The starting design was a 68-residue minibinder with two helices, modelled against the flagellar protein FlgN from Ruthenibacterium.

Target: MTNERMKMLQTLEEKKDLFAEMEQLSDQMLVMDAEELGQAYEQRQKLMDQAAELDKAIRAMCEEDPQARDAVNHVSQPEDAQLRELYDVSRAIKAAASRILEGEEYRRKHVEVERDKAKKKIEELNKSGSSVAMHYLDSMQKATEVFPKRRIRNF

Starting design: MRDRDDDDDDRDERLREFIREMMKFLWARYKSSTGNPKDRIQFKLELLDMFLKFLDFFTEQIDDLVFF

The binder's second helix made most of the interface. Its Leu45, Leu48 and Leu52 lay along the target's Val111 to Lys119 stretch, while Phe58, Ile62 and Leu65 gathered around the target's Met48. The first helix added Trp27 and Tyr30 near the target's Glu35. All structures and outcomes here come from prediction, with nothing measured in an assay. Substitutions always refer to the binder, and each variant was compared with the working design, the best so far.

Arg29Gln + Lys38Leu + Glu46Gln + Glu60Ala left predicted binding about the same. Leu38 stayed against the target's Leu125 but lost the lysine's hydrogen bond to Asn126. The target's Ser131 also lost a hydrogen bond, and its Arg153 the salt bridge from position 60. The pose shifted without a net penalty, suggesting that these polar links were dispensable.

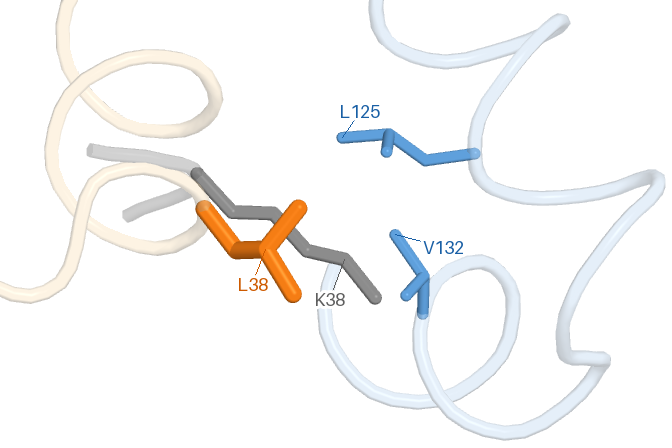
Lys38Leu near the target's Leu125 and Val132, with the old binder overlaid on the new pose, the old side chain gray, the new one orange and target residues blue. The close-ups each come from a single predicted structure, whose polar contacts are dashed; only those that persist from model to model count as bonds in the text.

Leu45Tyr + Val66Gly + Phe68Gln was predicted to impair binding. Tyr45 lost the leucine's contacts with the target's Arg115, Ala118 and Lys119. Gly66 had no side chain to offer the target's Phe19 and Lys94, and Gln68 only grazed the surface. The binder took a different pose, plausibly because nonpolar contacts had gone at both ends of the interface.

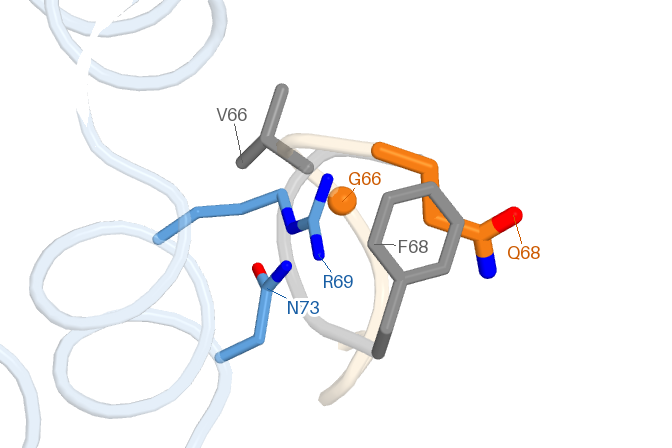
Phe68Gln and Val66Gly with the target's Arg69 and Asn73, the old binder overlaid on the new pose.

Arg16Glu + Met22Gln + Lys38Met + Ile41Phe ranked about level with the start. Met38 and Phe41 spread further over the target's Ile122 and Leu125, and Glu16 hydrogen-bonded to its Gln45. Gln22, however, gave up the methionine's contact with the target's Tyr136. In the shifted pose, gains and losses may have cancelled.

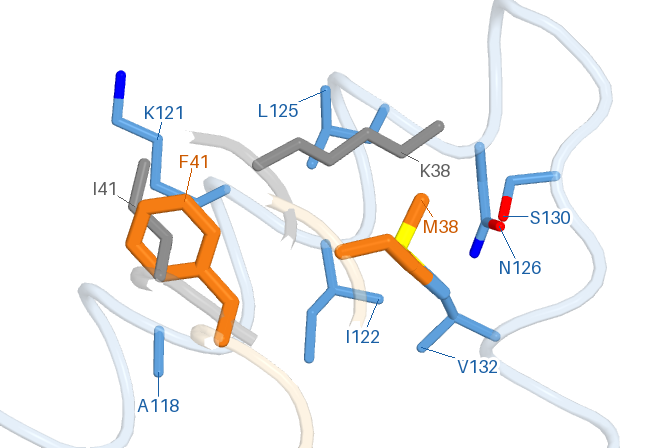
Ile41Phe and Lys38Met beside the target's Ala118, Lys121, Ile122 and Leu125.

Phe18His + Leu52Phe + Asp56Phe ranked lower. Leu52 had nestled among the target's Arg108, Val111, Glu112 and Arg115, whereas the rigid phenyl ring reached only Arg108. Phe56 could not replace the aspartate's salt bridge to that arginine, and His18 lost contact with the target's Leu137 and Met140. Any of these losses could have contributed.

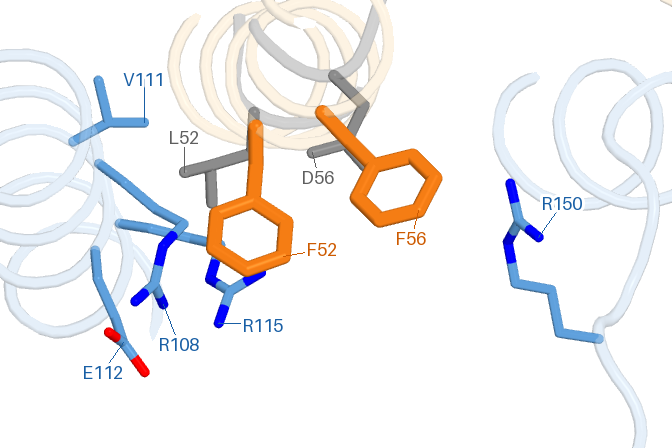
Leu52Phe and Asp56Phe with the target's Arg108, Val111, Glu112 and Arg115.

Met22Gln + Lys38Leu + Asp49Glu + Phe51Ile was predicted to improve binding and became the working design. Phe51 had touched only the target's Leu37, while the compact Ile51 also reached Tyr41 and Val111. The longer Glu49 rested against the target's Arg115 and moved its salt bridge to Lys119. As the pose shifted, the binder's Trp27 gained a hydrogen bond to the target's Glu42. Gln22 and Leu38 had already appeared in neutral variants, making positions 49 and 51 likelier contributors, though neither was tested alone.

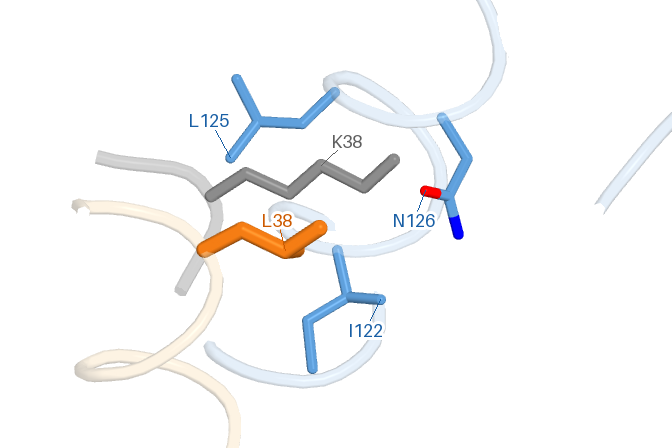
Lys38Leu beside the target's Ile122, Leu125 and Asn126.

With Arg2Tyr + Asp64Gln + Leu65Ile + Phe67Leu, predicted binding was essentially unchanged. Ile65 covered the same patch as leucine, the target's Phe19, Met48, Ala51 and Ala52, and added Asp55. Positions 64 and 67 kept their hydrogen bonds to the target's Arg59, which came from the backbone and so needed no particular side chain. Position 2 remained outside the interface.

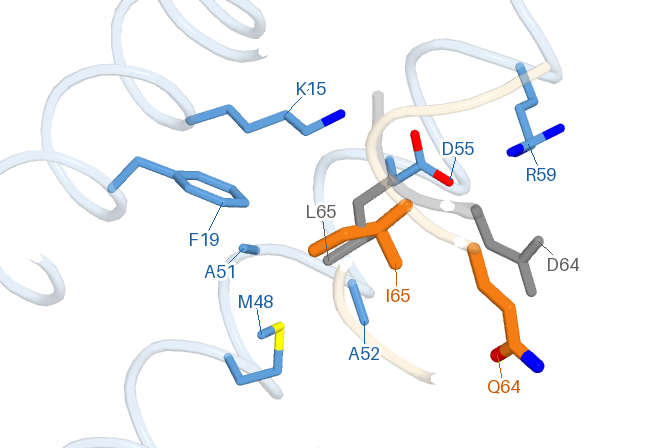
Leu65Ile and Asp64Gln with the target's Lys15, Phe19, Met48, Asp55 and Arg59.

Arg2His + Ile41Phe + Gln61Asn + Phe68His also made little difference to the ranking. Phe41 kept the target's Lys121 and Ile122 but lost Ala118, and the shorter Asn61 drew back from its Met48. His68 gave up the phenylalanine's contacts with the target's Asp55, Ile58 and Val72, hinting that the binder's last residue contributed little.

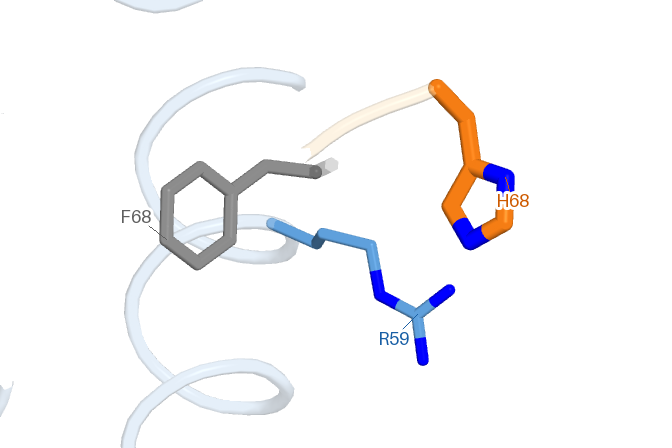
Phe68His near the target's Arg59, with the old binder overlaid on the new pose.

Leu38Ile + Leu48Asn + Gln61Phe + Phe68Trp ranked below the working design. Ile38 and Trp68 both broadened their contacts, and Phe61 stayed on the target's Met48. Asn48, however, lost the target's Ala34 and Glu114 and placed a polar amide beside Val111. That poorer fit may have outweighed the gains at the edges.

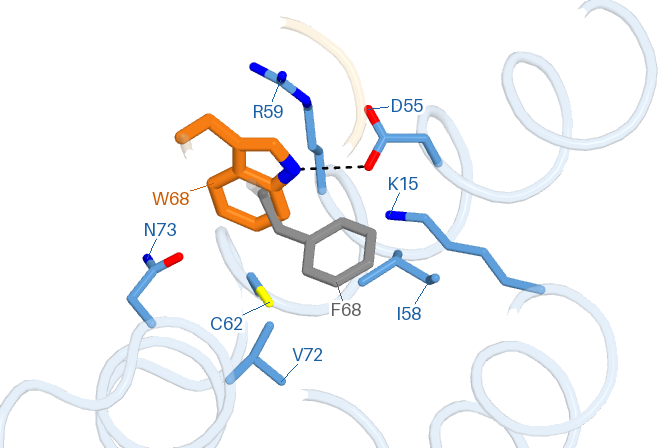
Phe68Trp with the target's Asp55, Ile58, Arg59, Val72 and Asn73, the old binder overlaid on the new pose.

Leu47Tyr + Phe58Arg + Ile62Tyr was predicted to impair binding. Tyr47 added a hydrogen bond to the backbone of the target's Gly38, but Arg58 found no lasting partner, perhaps repelled by the target's nearby Arg44. Tyr62 retained only Met48 from the isoleucine's patch of target Phe19, Met48, Ala97 and Leu101, suggesting that its ring was too bulky.

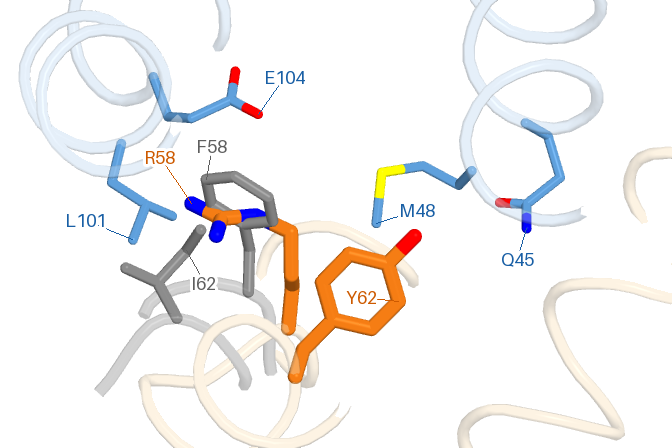
Ile62Tyr and Phe58Arg near the target's Met48, Leu101 and Glu104, the old binder overlaid on the new pose.

Arg20Asp + Leu47Pro + Leu52Tyr + Leu55Glu ranked far lower. Asp20 lost a salt bridge to the target's Asp49, and Tyr52 lost the target's Val111. Glu55 traded contacts with the target's Tyr41 and Arg108 for a salt bridge to Arg44. Pro47 left the target's Gly38 and, lacking a backbone NH, probably strained the helix. The pose shifted, and the binder's Trp27 lost its hydrogen bond.

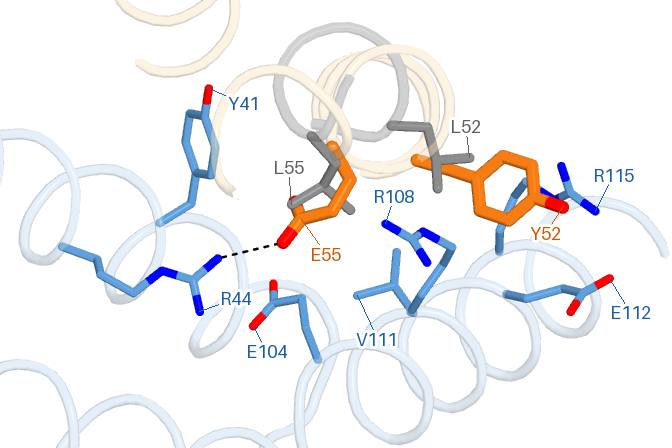
Leu52Tyr and Leu55Glu with the target's Tyr41, Arg44, Arg108, Val111 and Arg115.

Predicted binding suffered with Leu38Trp + Lys44Val + Leu48Val. Trp38 extended to the target's Val132 and Ala133, but both valines fell short. Val44 only brushed the target's Ala34, and Val48 lost Ala34 and Glu114. Extra surface at the rim again appeared unable to offset a thinner center.

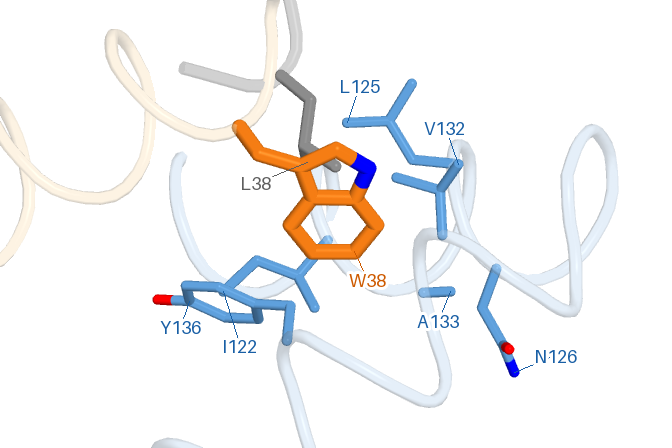
Leu38Trp beside the target's Leu125, Val132 and Ala133.

Met1Phe + Thr34Lys + Phe58Gln was predicted to improve binding greatly and was carried forward. Phe58 had lain among the target's Arg44, Met48, Ile100, Leu101 and Glu104. Gln58 kept Met48, leaned against Tyr41, and hydrogen-bonded to Arg44 and the Tyr41 backbone. The binder's Phe54 also gained a backbone hydrogen bond to that tyrosine. Positions 1 and 34 made no stable target contact, so Gln58 is the likeliest cause, although it was not isolated. A neutral amide can both donate and accept hydrogen bonds, which may suit this partly polar site better than phenylalanine or arginine.

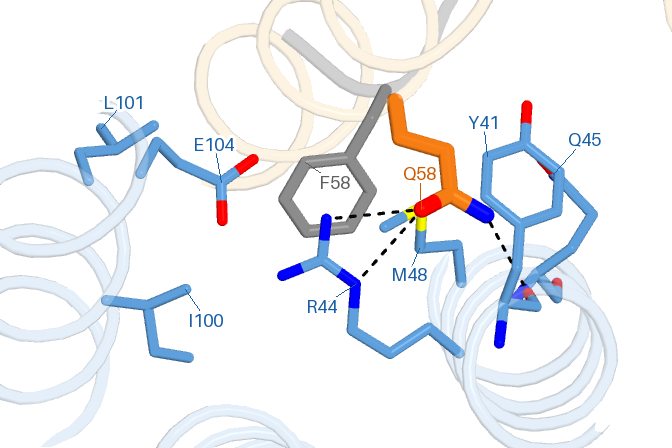
Phe58Gln with the target's Tyr41, Arg44, Gln45 and Met48.

Arg29Gly + Phe54Val + Gln58Gly + Gln61Phe fell far below the new working design. Gly58 erased the glutamine's hydrogen bonds, Val54 lost the backbone bond to the target's Tyr41, and Phe61 lost a hydrogen bond to its Gln45. The result fits an important role for this polar network, though the glycines may also have loosened both helices.

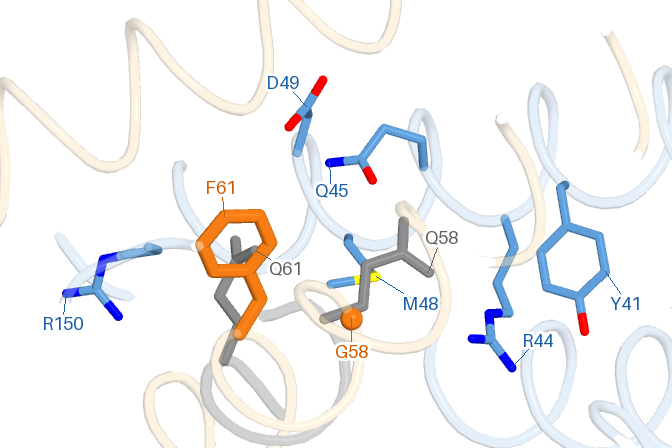
Gln58Gly and Gln61Phe near the target's Tyr41, Arg44, Gln45 and Met48.

Glu21Lys + Met50Lys + Leu55Gln was predicted to impair binding severely. Gln55 kept the target's Arg108 and added Tyr41 and hydrogen bonds to Glu104, while positions 21 and 50 had no lasting target contact before or after. These local contacts do not explain the drop. The pose did shift, and the binder's Met23 and Trp27 lost contacts along the target's Gly38 to Glu42 stretch.

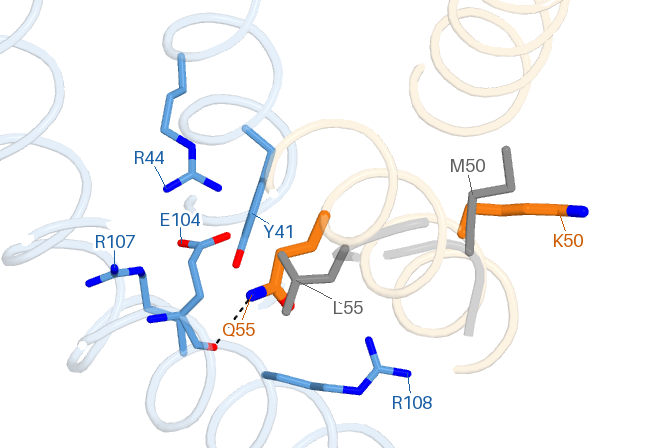
Leu55Gln and Met50Lys with the target's Tyr41, Glu104 and Arg108.

Arg16Glu + Ile19Tyr + Ser32Gly + Leu48Thr ranked lower. Thr48 kept most of the leucine's neighbors but lost the target's Leu37, while Tyr19 and Gly32 made no stable contact. Glu16, part of a neutral variant earlier, now sat near the like charge of the target's Asp49. The binder's Phe54 and Gln58 also lost contacts with the target's Tyr41, so several small costs may have added up.

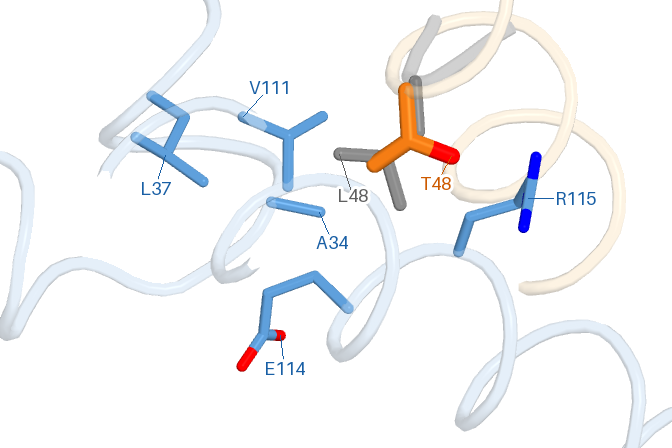
Leu48Thr among the target's Ala34, Leu37, Val111, Glu114 and Arg115.

Tyr30Ile + Leu48Phe + Leu52Lys + Phe54Ile ranked much lower. Ile30 lost the tyrosine's hydrogen bond to the target's Glu35, and Ile54 touched its Tyr41 without the backbone bond. Phe48 lost the target's Leu37 and Val111, suggesting that a larger residue fitted no better than the smaller ones had. Lys52 brought a positive charge close to the target's Arg115, a probable repulsion.

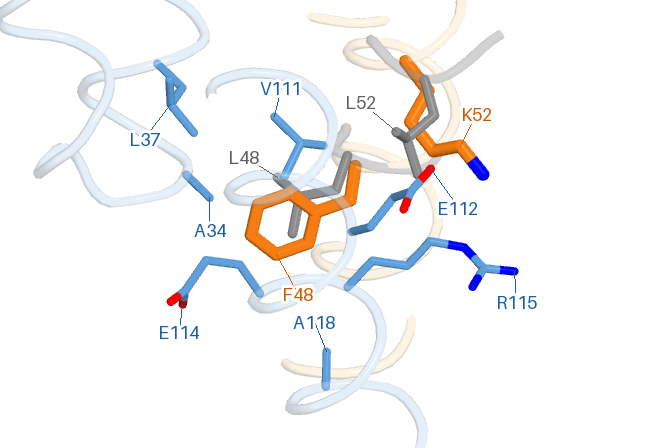
Leu48Phe and Leu52Lys with the target's Ala34, Leu37, Val111 and Arg115.

The best design overall carried Met1Phe + Met22Gln + Thr34Lys + Lys38Leu + Asp49Glu + Phe51Ile + Phe58Gln. It ranked far above the start, with a confidently predicted interface.

Final design: FRDRDDDDDDRDERLREFIREQMKFLWARYKSSKGNPLDRIQFKLELLEMILKFLDFQTEQIDDLVFF

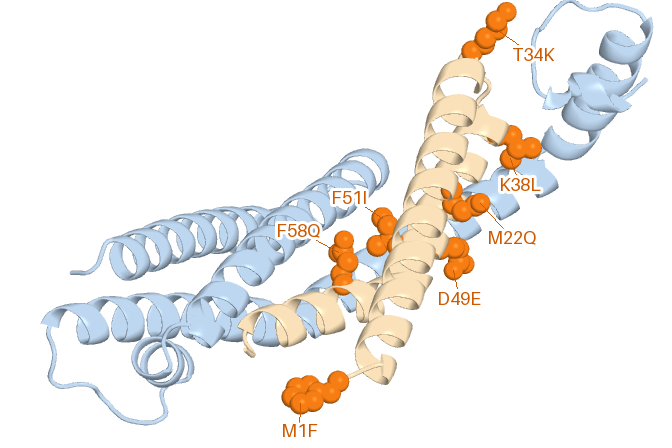
The final complex, with the target pale blue, the binder pale orange and side chains that differ from the start shown as orange spheres.

For this target, the predictions favor a helix with medium-sized aliphatic side chains at its center: Leu48, Ile51 and Leu52 around the target's Val111, flanked by Leu45 and Leu55. Further along, they favor Ile62 and leucine or isoleucine at 65 against the target's Met48. Between these patches, the preferred chemistry is neutral and polar, with Gln58 and Gln61 bonding to the target's Tyr41, Arg44 and Gln45, supported by Phe54. Acidic residues at 49 and 56 complement the target's Arg115 and Arg108, while Trp27 and Tyr30 link the first helix to its Glu42 and Glu35.

The predictions disfavor replacing Leu48 or Leu52, putting positive charge at 52 or 58, making 55 polar, and placing proline or glycine within the helices. Added bulk at the rim, at 38, 41 or 68, brought no evident benefit. Because substitutions always came in groups, these preferences are inferences, best supported where several variants agreed.